# A helical minibinder for the ribonuclease P protein

The target is the protein component of ribonuclease P, the enzyme that trims precursor transfer RNAs, from Candidatus Yanofskybacteria. Its site spans helices, strands and a loop, with hydrophobic side chains lying among lysines and arginines.

Target sequence: MALPLKNRLKTERDFKNVFRKGKTVSSGLLFCKILQKELAASRFGFIVPARKFPLAVGRNKIKRILSEAVLAELPNIREGWDIIVGLQDKHKNREELIADLVKVLRKAGLIK

Starting binder, 63 residues with three helices: DDEDERDEALYLYHLFLSVRKKNPGLSEEEVMDQALEAFFDGDGPSDPRAVRKARRFLRKFLQ

The two are predicted to dock like this:
């Protein structure tokens, strides 16, 4: 269900590093920041801003949907990256959000 | 909580980078002002305390 710990971007320092040094790719509802790392498992972080999504339960649900979608795609996602996925616009449903996740990862060159 | 504050700061920084890319002639402070305006979505009067807090997070990130 949840991403394994080895696939989670955890510290604030790691998030800031990806933002400062990483490349930005946007598609539809999502943006992503990607930073190439040495040979290691790819790590994912998720950003859902409270000003756009004021209810905490809603933000947690969105993060859960995105992390589950990443988990499902994980065999098809390249290793060696730190990846932050951010929601930049309101989604209409779960399916739209999942489709945009796959699109932004593909546009970023992260799908095998 | 701390995760929400991180997300807000990083989203503001994302907006800052977007404004700077679209407006390469603006000063850093002008870019910051536009990013803050977009972050608060122009929804009525901005609470000065919220604006100061957001600006402080952004400045720390830029250091």
């Amino acid at each position: 269900m949840a991403l394994p710990l080895k696939n989670r971007l955890k510290t604030e320092r790691d998030f800031k590093n990806v933002f400062r040094k990483g490349k930005t790719v946007s598609s539809g509802l999502l943006f992503c920041k990607i930073l190439q790392k040495e040979l290691a498992a790819s790590r994912f972080g998720f950003i859902v801003p409270a000003r756009k999504f004021p209810l905490a339960v809603g933000r947690n649900k969105i993060k859960r949907i995105l992390s589950e979608a990443v988990l499902a795609e994980l065999p098809n996602i390249r290793e060696g990256w730190d990846i932050i996925v951010g929601l930049q616009d309101k989604h209409k449903n779960r399916e739209e959000l999942i489709a945009d996740l796959v699109k932004v990862l593909r546009k970023a060159g992260l799908i095998k | 909580d701390d995760e929400d504050e991180r997300d807000e700061a990083l989203y503001l920084y994302h907006l800052f980078l977007s404004v700077r890319k679209k407006n390469p002639g603006l000063s850093e402070e002008e870019v910051m002002d536009q990013a803050l305006e977009a972050f608060f979505d122009g929804d009525g009067p901005s609470d000065p305390r919220a604006v100061r807090k957001a600006r402080r997070f952004l400045r720390k990130f830029l250091q």

Every effect reported here rests on a model's assessment of a predicted interface, so structures and outcomes alike are computed, not measured. Each candidate makes changes to the reference, the best binder so far, and is compared with it.

## The first helix and its flanking contacts

The first candidate combines Glu8Pro and Phe61Arg. Binder Glu8 rests against target Pro49 and Ala50 and hydrogen-bonds to the backbone of Ala50 and Arg51, while binder Phe61 meets target Lys16, Phe19 and Arg20. With these changes in place, predicted binding falls sharply, and no reliable pose emerges. Proline cannot reproduce the glutamate's hydrogen bonds and may distort the helix, while arginine would face positive charges.

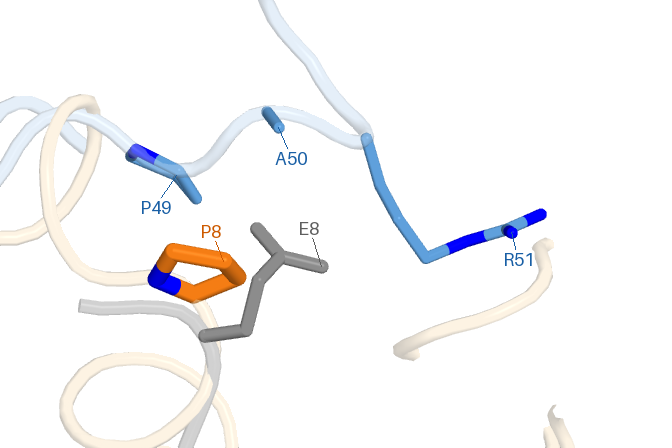
Glu8Pro laid onto the reference pose beside target Pro49, Ala50 and Arg51, with the old side chain gray, the new one orange and target residues blue. The close-ups each come from a single predicted structure, whose polar contacts are dashed; the discussion ignores those that don't recur across predictions.

Asp7Ala, Tyr13Ile and Phe61Tyr come next. Binder Asp7 touches target Ile47, bonds to the Val48 backbone and pairs with Lys63; binder Tyr13 and Phe61 share target Phe19. Swap these in and the design ends up a weaker binder in the prediction. Ala7 keeps only target Ile47, Ile13 stays on Phe19, and Tyr61 retains only Arg20. Losing the aspartate's polar bonds is a plausible cost, as is the reduced packing at position 61.

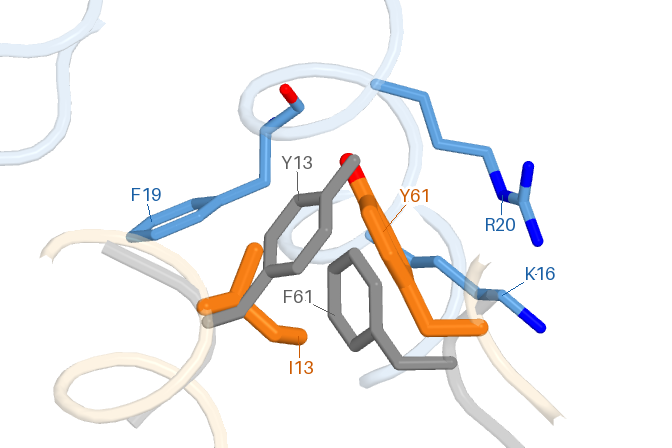
Phe61Tyr and Tyr13Ile beside target Lys16, Phe19 and Arg20.

Glu8Leu and Tyr11Lys replace the loop-binding glutamate and a tyrosine that lies against target Phe31, Pro49 and Lys52. The pair seems to hurt predicted binding badly, leaving the binder's placement uncertain. Leucine's side chain cannot accept hydrogen bonds, and lysine probably suits the aromatic and proline rings poorly.

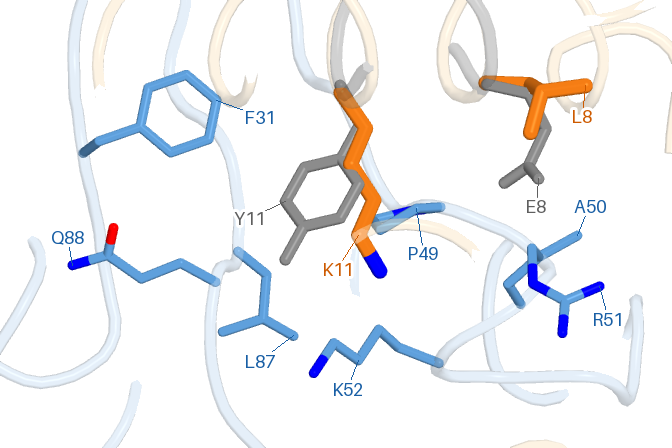
Glu8Leu and Tyr11Lys laid onto the reference pose near target Phe31 and Pro49 through Lys52.

Glu8Tyr and Tyr11Val alter the same contacts with the target's loop and Phe31. With them, the candidate likely ranks far below the reference in predicted binding. No dependable complex is available to inspect, but a bulky ring may fit the loop badly, and valine may be too short to replace tyrosine.

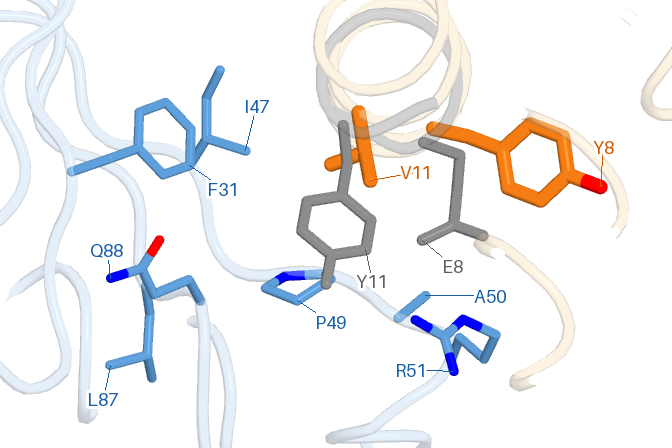
Tyr11Val and Glu8Tyr near target Phe31, Ile47, Pro49, Ala50 and Arg51.

## The aromatic patch and neighboring strands

Leu10Phe and Tyr13Phe both face target Phe19, with binder Leu10 also touching target Phe15 and Ile47. Together they render the binder more potent in modelled binding. Phe10 keeps the leucine's partners and reaches target Glu12 and Lys16, while Phe13 stays on Phe19. The larger side chain at position 10 probably covers the patch more fully, although its effect is not isolated. This candidate becomes the reference.

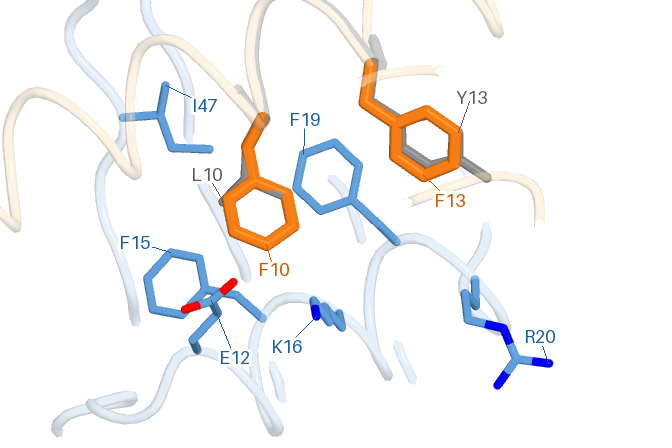
Leu10Phe and Tyr13Phe among target Glu12, Phe15, Lys16, Phe19 and Ile47.

His14Phe and Asp43Val replace a histidine that touches target Phe31 and hydrogen-bonds to Lys33, and an aspartate paired with target Arg51. The changes are predicted to make the design bind worse. Phe14 lies against target Phe19 and Phe31, but the polar links disappear and binder Tyr11 leaves Phe31. Added hydrophobic surface apparently does not repay those losses.

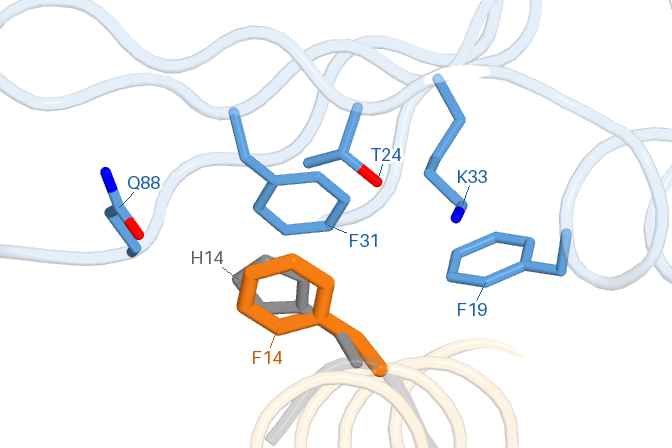
His14Phe near target Phe19, Phe31 and Lys33.

Arg6Met and Phe10Leu follow. Binder Arg6 touches target Phe15 and bonds to the Phe46 backbone, close to the like charge of Lys63; binder Phe10 spans the aromatic patch. With both changes in place, computed binding falls. Met6 meets target Glu12 and Phe15 without the backbone bond, and Leu10 no longer reaches Glu12 or Lys16. These losses may outweigh any relief from charge repulsion.

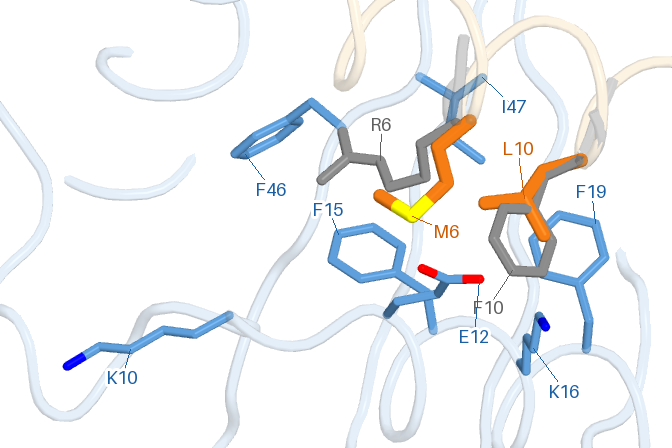
Phe10Leu and Arg6Met near target Glu12, Phe15, Lys16, Phe19 and Phe46.

Glu8Asp, His14Phe and Ser18Lys change the acid at the target's loop, the histidine at its strands, and a serine with no lasting contact. Swap them in and the expected result is a weaker binder. Asp8 preserves the bonds to the loop backbone but lacks the salt bridge that Glu8 makes to target Arg51 in this reference. Lys18 finds no partner. As in the earlier His14Phe candidate, the bond to target Lys33 vanishes and binder Tyr11 leaves target Phe31, casting suspicion on that change.

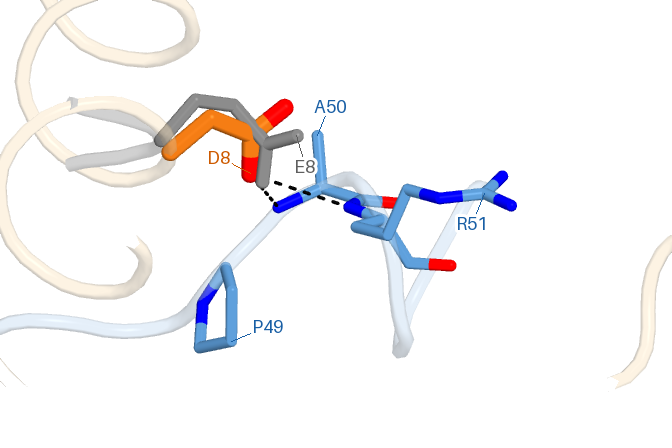
Glu8Asp beside target Pro49, Ala50 and Arg51.

## The charged rim and the helix face within it

Asp43Pro and Phe61Leu replace the binder's salt-bridging aspartate at target Arg51 and a ring that now touches only target Lys16. With them, the candidate likely ranks above the reference in predicted binding. Leu61 keeps Lys16, and the backbones of binder Leu61 and Leu62 hydrogen-bond to target Arg20; Pro43 makes no persistent contact. The binder's tail may settle better, or proline may steady its loop. Both changes are carried forward.

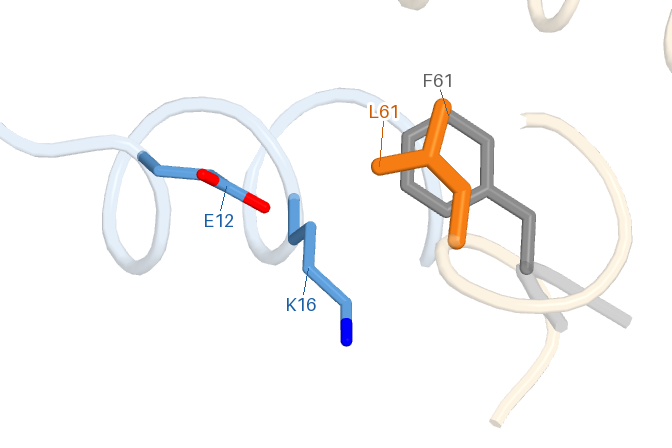
Phe61Leu beside target Glu12 and Lys16.

Arg6His, Phe10Val and Tyr11Glu run along one face of the binder's first helix, where the old residues meet target Phe15, Phe19, Phe31 and Pro49, among others. They render the binder far less potent in the prediction, with no trustworthy pose. Removing so much aromatic surface at once is a likely cause.

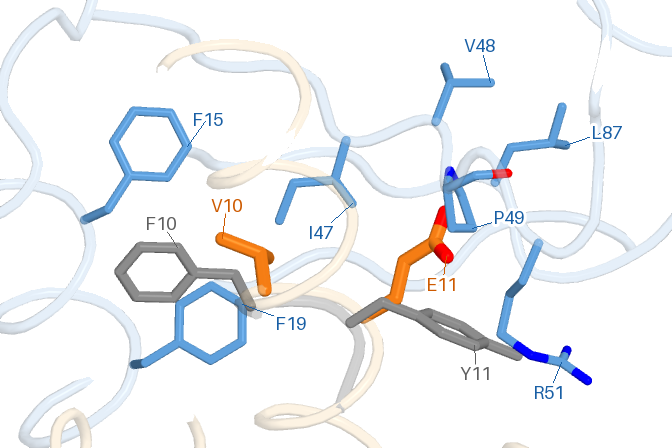
Tyr11Glu and Phe10Val laid onto the reference pose near target Phe15, Phe19, Ile47 and Pro49.

Glu8Gln neutralizes the acid bonded to target Ala50 and Arg51, and Phe10Tyr adds a hydroxyl to the ring on target Phe15 and Phe19. The pair makes the design bind worse in the model. Tyr10 gains a hydrogen bond to target Glu12, Gln8 shifts its bonds to the Val48 and Ala50 backbone, and binder Glu3 loses target Lys63. An amide may suit this loop less well than a carboxylate, though the hydroxyl could also contribute.

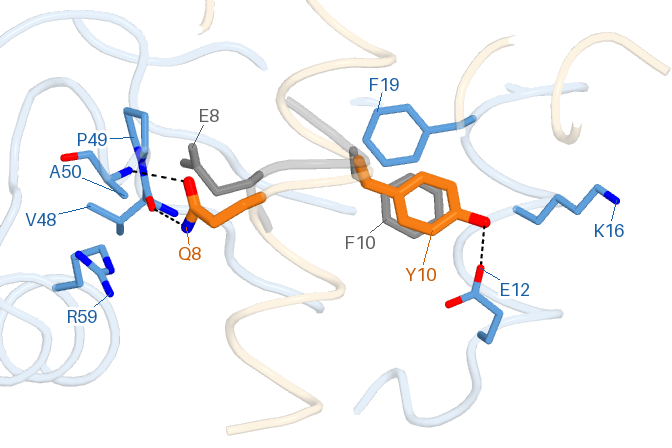
Phe10Tyr and Glu8Gln near target Glu12, Phe19, Val48 and Ala50.

Phe13Met, Asp41Glu and Gln63Asp come together. Binder Phe13 lies on target Phe19 and Arg20, Asp41 has no regular partner, and Gln63 bonds through its backbone to target Arg20. With these changes in place, predicted binding stays about level, and the reference is kept. Met13 still covers target Phe19, and Asp63 retains the backbone bond, which probably explains the tolerance.

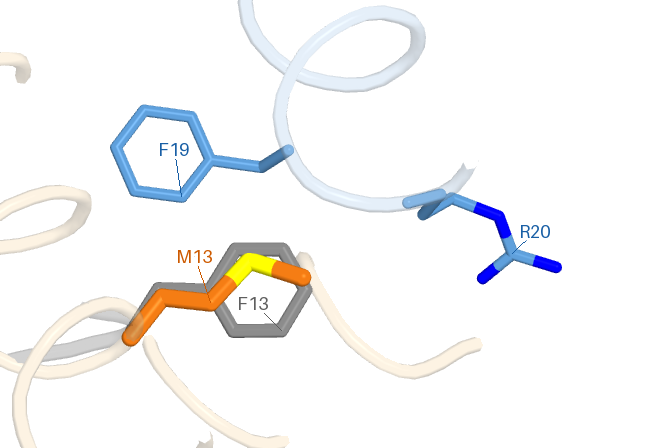
Phe13Met beside target Phe19 and Arg20.

Glu3Phe and Phe39Tyr replace the partner of target Lys63 and a residue that holds target Arg51 through packing and a backbone hydrogen bond. Swap them in and the design ends up a weaker binder by computation. Phe3 finds no stable contact, and Tyr39 touches Arg51 without the hydrogen bond. Either missing polar link could account for the decline.

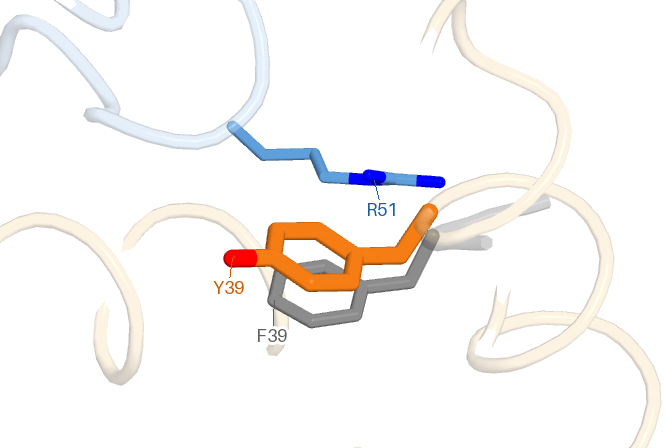
Phe39Tyr beside target Arg51.

## Around the target's helix and loop

Arg6Phe, Glu8Asp and Lys60Arg span the site. Binder Arg6 meets target Phe15 and the Phe46 backbone near Lys63, Glu8 holds the target's loop, and Lys60 only grazes target Glu12 and Lys16. The combination seems to help predicted binding. Phe6 lies against target Glu12 and Phe15, Asp8 keeps the loop bonds, and Arg60 forms a salt bridge with Glu12. Binder Asp4, Asp7 and Phe10 gain packing against target Ala50, Val48 and Ile47, respectively. Less repulsion and a closer fit are plausible reasons, but Glu8Asp also appears in an earlier, weaker candidate and cannot be credited alone. All three changes enter the reference.

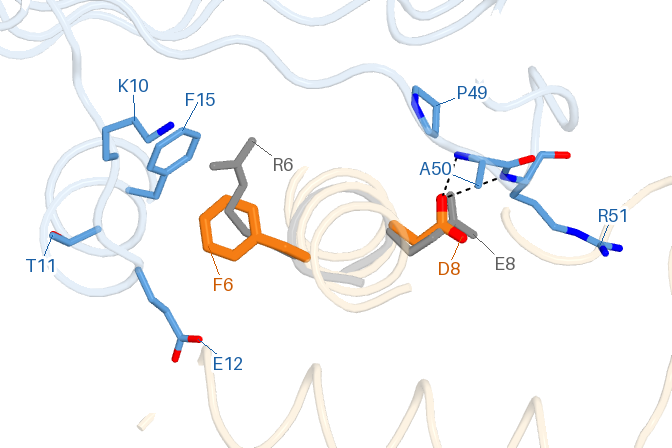
Glu8Asp and Arg6Phe near target Glu12, Phe15, Pro49, Ala50 and Arg51.

Gln34Arg and Asp41Ala alter a residue with no sustained target contact and one that merely brushes target Arg51. With them, the candidate likely ranks alongside the reference in predicted binding. The new side chains remain just as peripheral, presumably why little changes, and neither is retained.

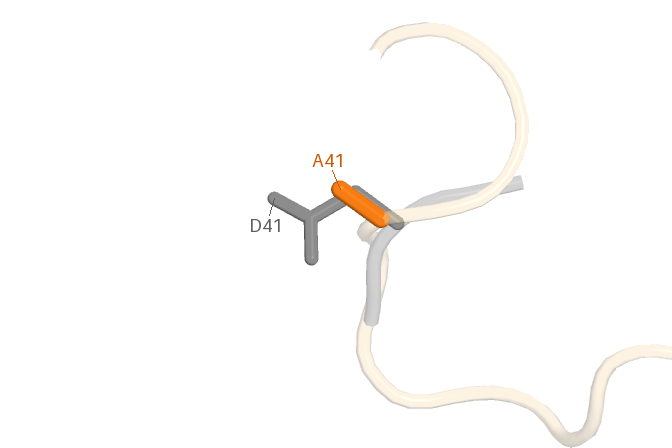
Asp41Ala, with no target residue close enough to be drawn.

Phe6Tyr, Leu61Glu and Leu62Trp follow. Binder Phe6 touches target Glu12 and Phe15, Leu61 touches Glu12 and Lys16, and the Leu62 backbone bonds to target Arg20. The changes render the binder much less potent in modelled binding. Tyr6 keeps its partners and Glu61 pairs with target Lys16 and Arg20, but binder Arg60 loses Glu12, and positions 62 and 63 release Arg20. The new salt bridges apparently cannot make up for a disturbed tail.

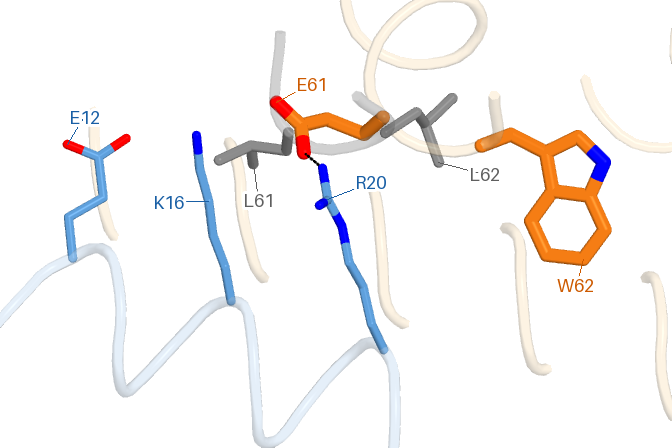
Leu61Glu and Leu62Trp beside target Glu12, Lys16 and Arg20.

Phe10Tyr and His14Glu change the ring on the aromatic patch and the histidine at target Phe31 and Lys33. They are predicted to make the design bind far worse. Tyr10 bonds to the backbone of target Glu12 and Lys16, but its packing narrows to Phe15 and Phe19. Glu14 pairs with target Lys33 and trades Phe31 for Phe19. Stripping water from polar groups beside these rings may cost more than the new bonds return.

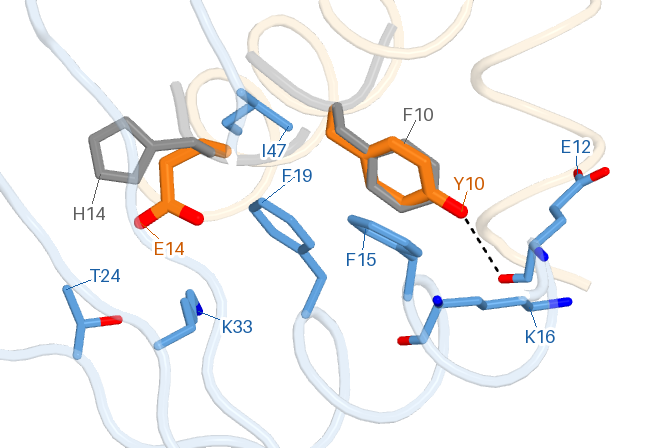
Phe10Tyr and His14Glu near target Glu12, Phe15, Lys16, Phe19 and Lys33.

Glu3Lys, Phe10Leu and Phe13Leu replace the acid paired with target Lys63 and the rings flanking target Phe19. With these in place, expected binding falls steeply. Lys3 has no partner, Leu10 loses target Glu12 and Lys16, Leu13 loses Arg20, and binder Asp7 lets go of target Val48. Charge reversal and reduced packing probably compound each other.

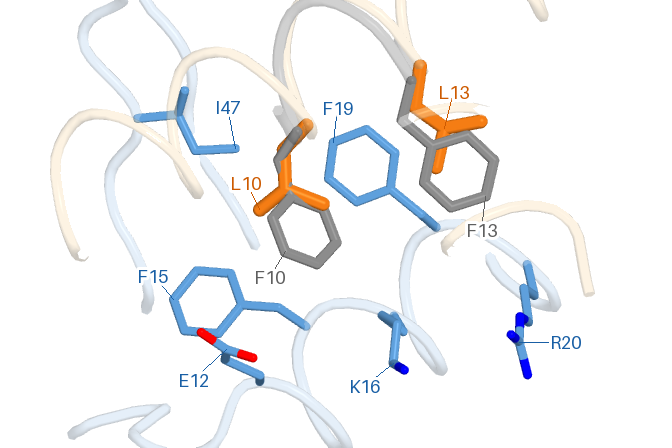
Phe10Leu and Phe13Leu among target Glu12, Phe15, Lys16, Phe19, Arg20 and Ile47.

## The interface as a whole

The best design carries Arg6Phe, Glu8Asp, Leu10Phe, Tyr13Phe, Asp43Pro, Lys60Arg and Phe61Leu. It is predicted to bind far better than the starting binder, with a confidently modelled interface.

Final sequence: DDEDEFDDAFYLFHLFLSVRKKNPGLSEEEVMDQALEAFFDGPGPSDPRAVRKARRFLRRLLQ

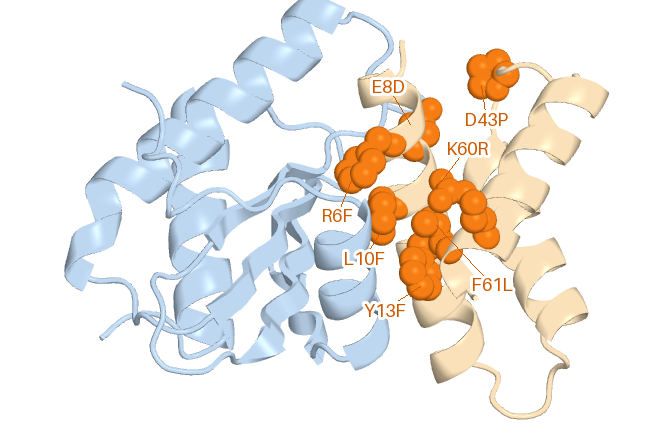
The final complex, with the target pale blue, the binder pale orange and side chains that differ from the start as orange spheres.

The predictions favor a first helix that combines acidic and aromatic surfaces, although every preference is inferred from changes made in groups. Binder Glu3, Asp4 and Asp7 supply acids for target Lys63 and Arg59, while Asp7 and a carboxylate at position 8 hold the backbone of the target's loop. Phenylalanines at binder positions 6, 10 and 13 cover target Phe15 and Phe19, with methionine apparently tolerated at 13. Binder Tyr11 lies on target Phe31 and Pro49, and His14 combines packing with a hydrogen bond to target Lys33.

At the rim, the predictions favor binder Phe39 and Phe40 against target Arg51, arginine at 60 for target Glu12, and leucine at 61 within a tail whose backbone reaches target Arg20. Binder positions 34 and 41, and the side chain at 63, appear permissive. The predictions disfavor removing the acids at 3, 7 or 8, shrinking or hydroxylating Phe10, replacing Tyr11 or His14, and gaining salt bridges at the expense of existing packing and backbone hydrogen bonds.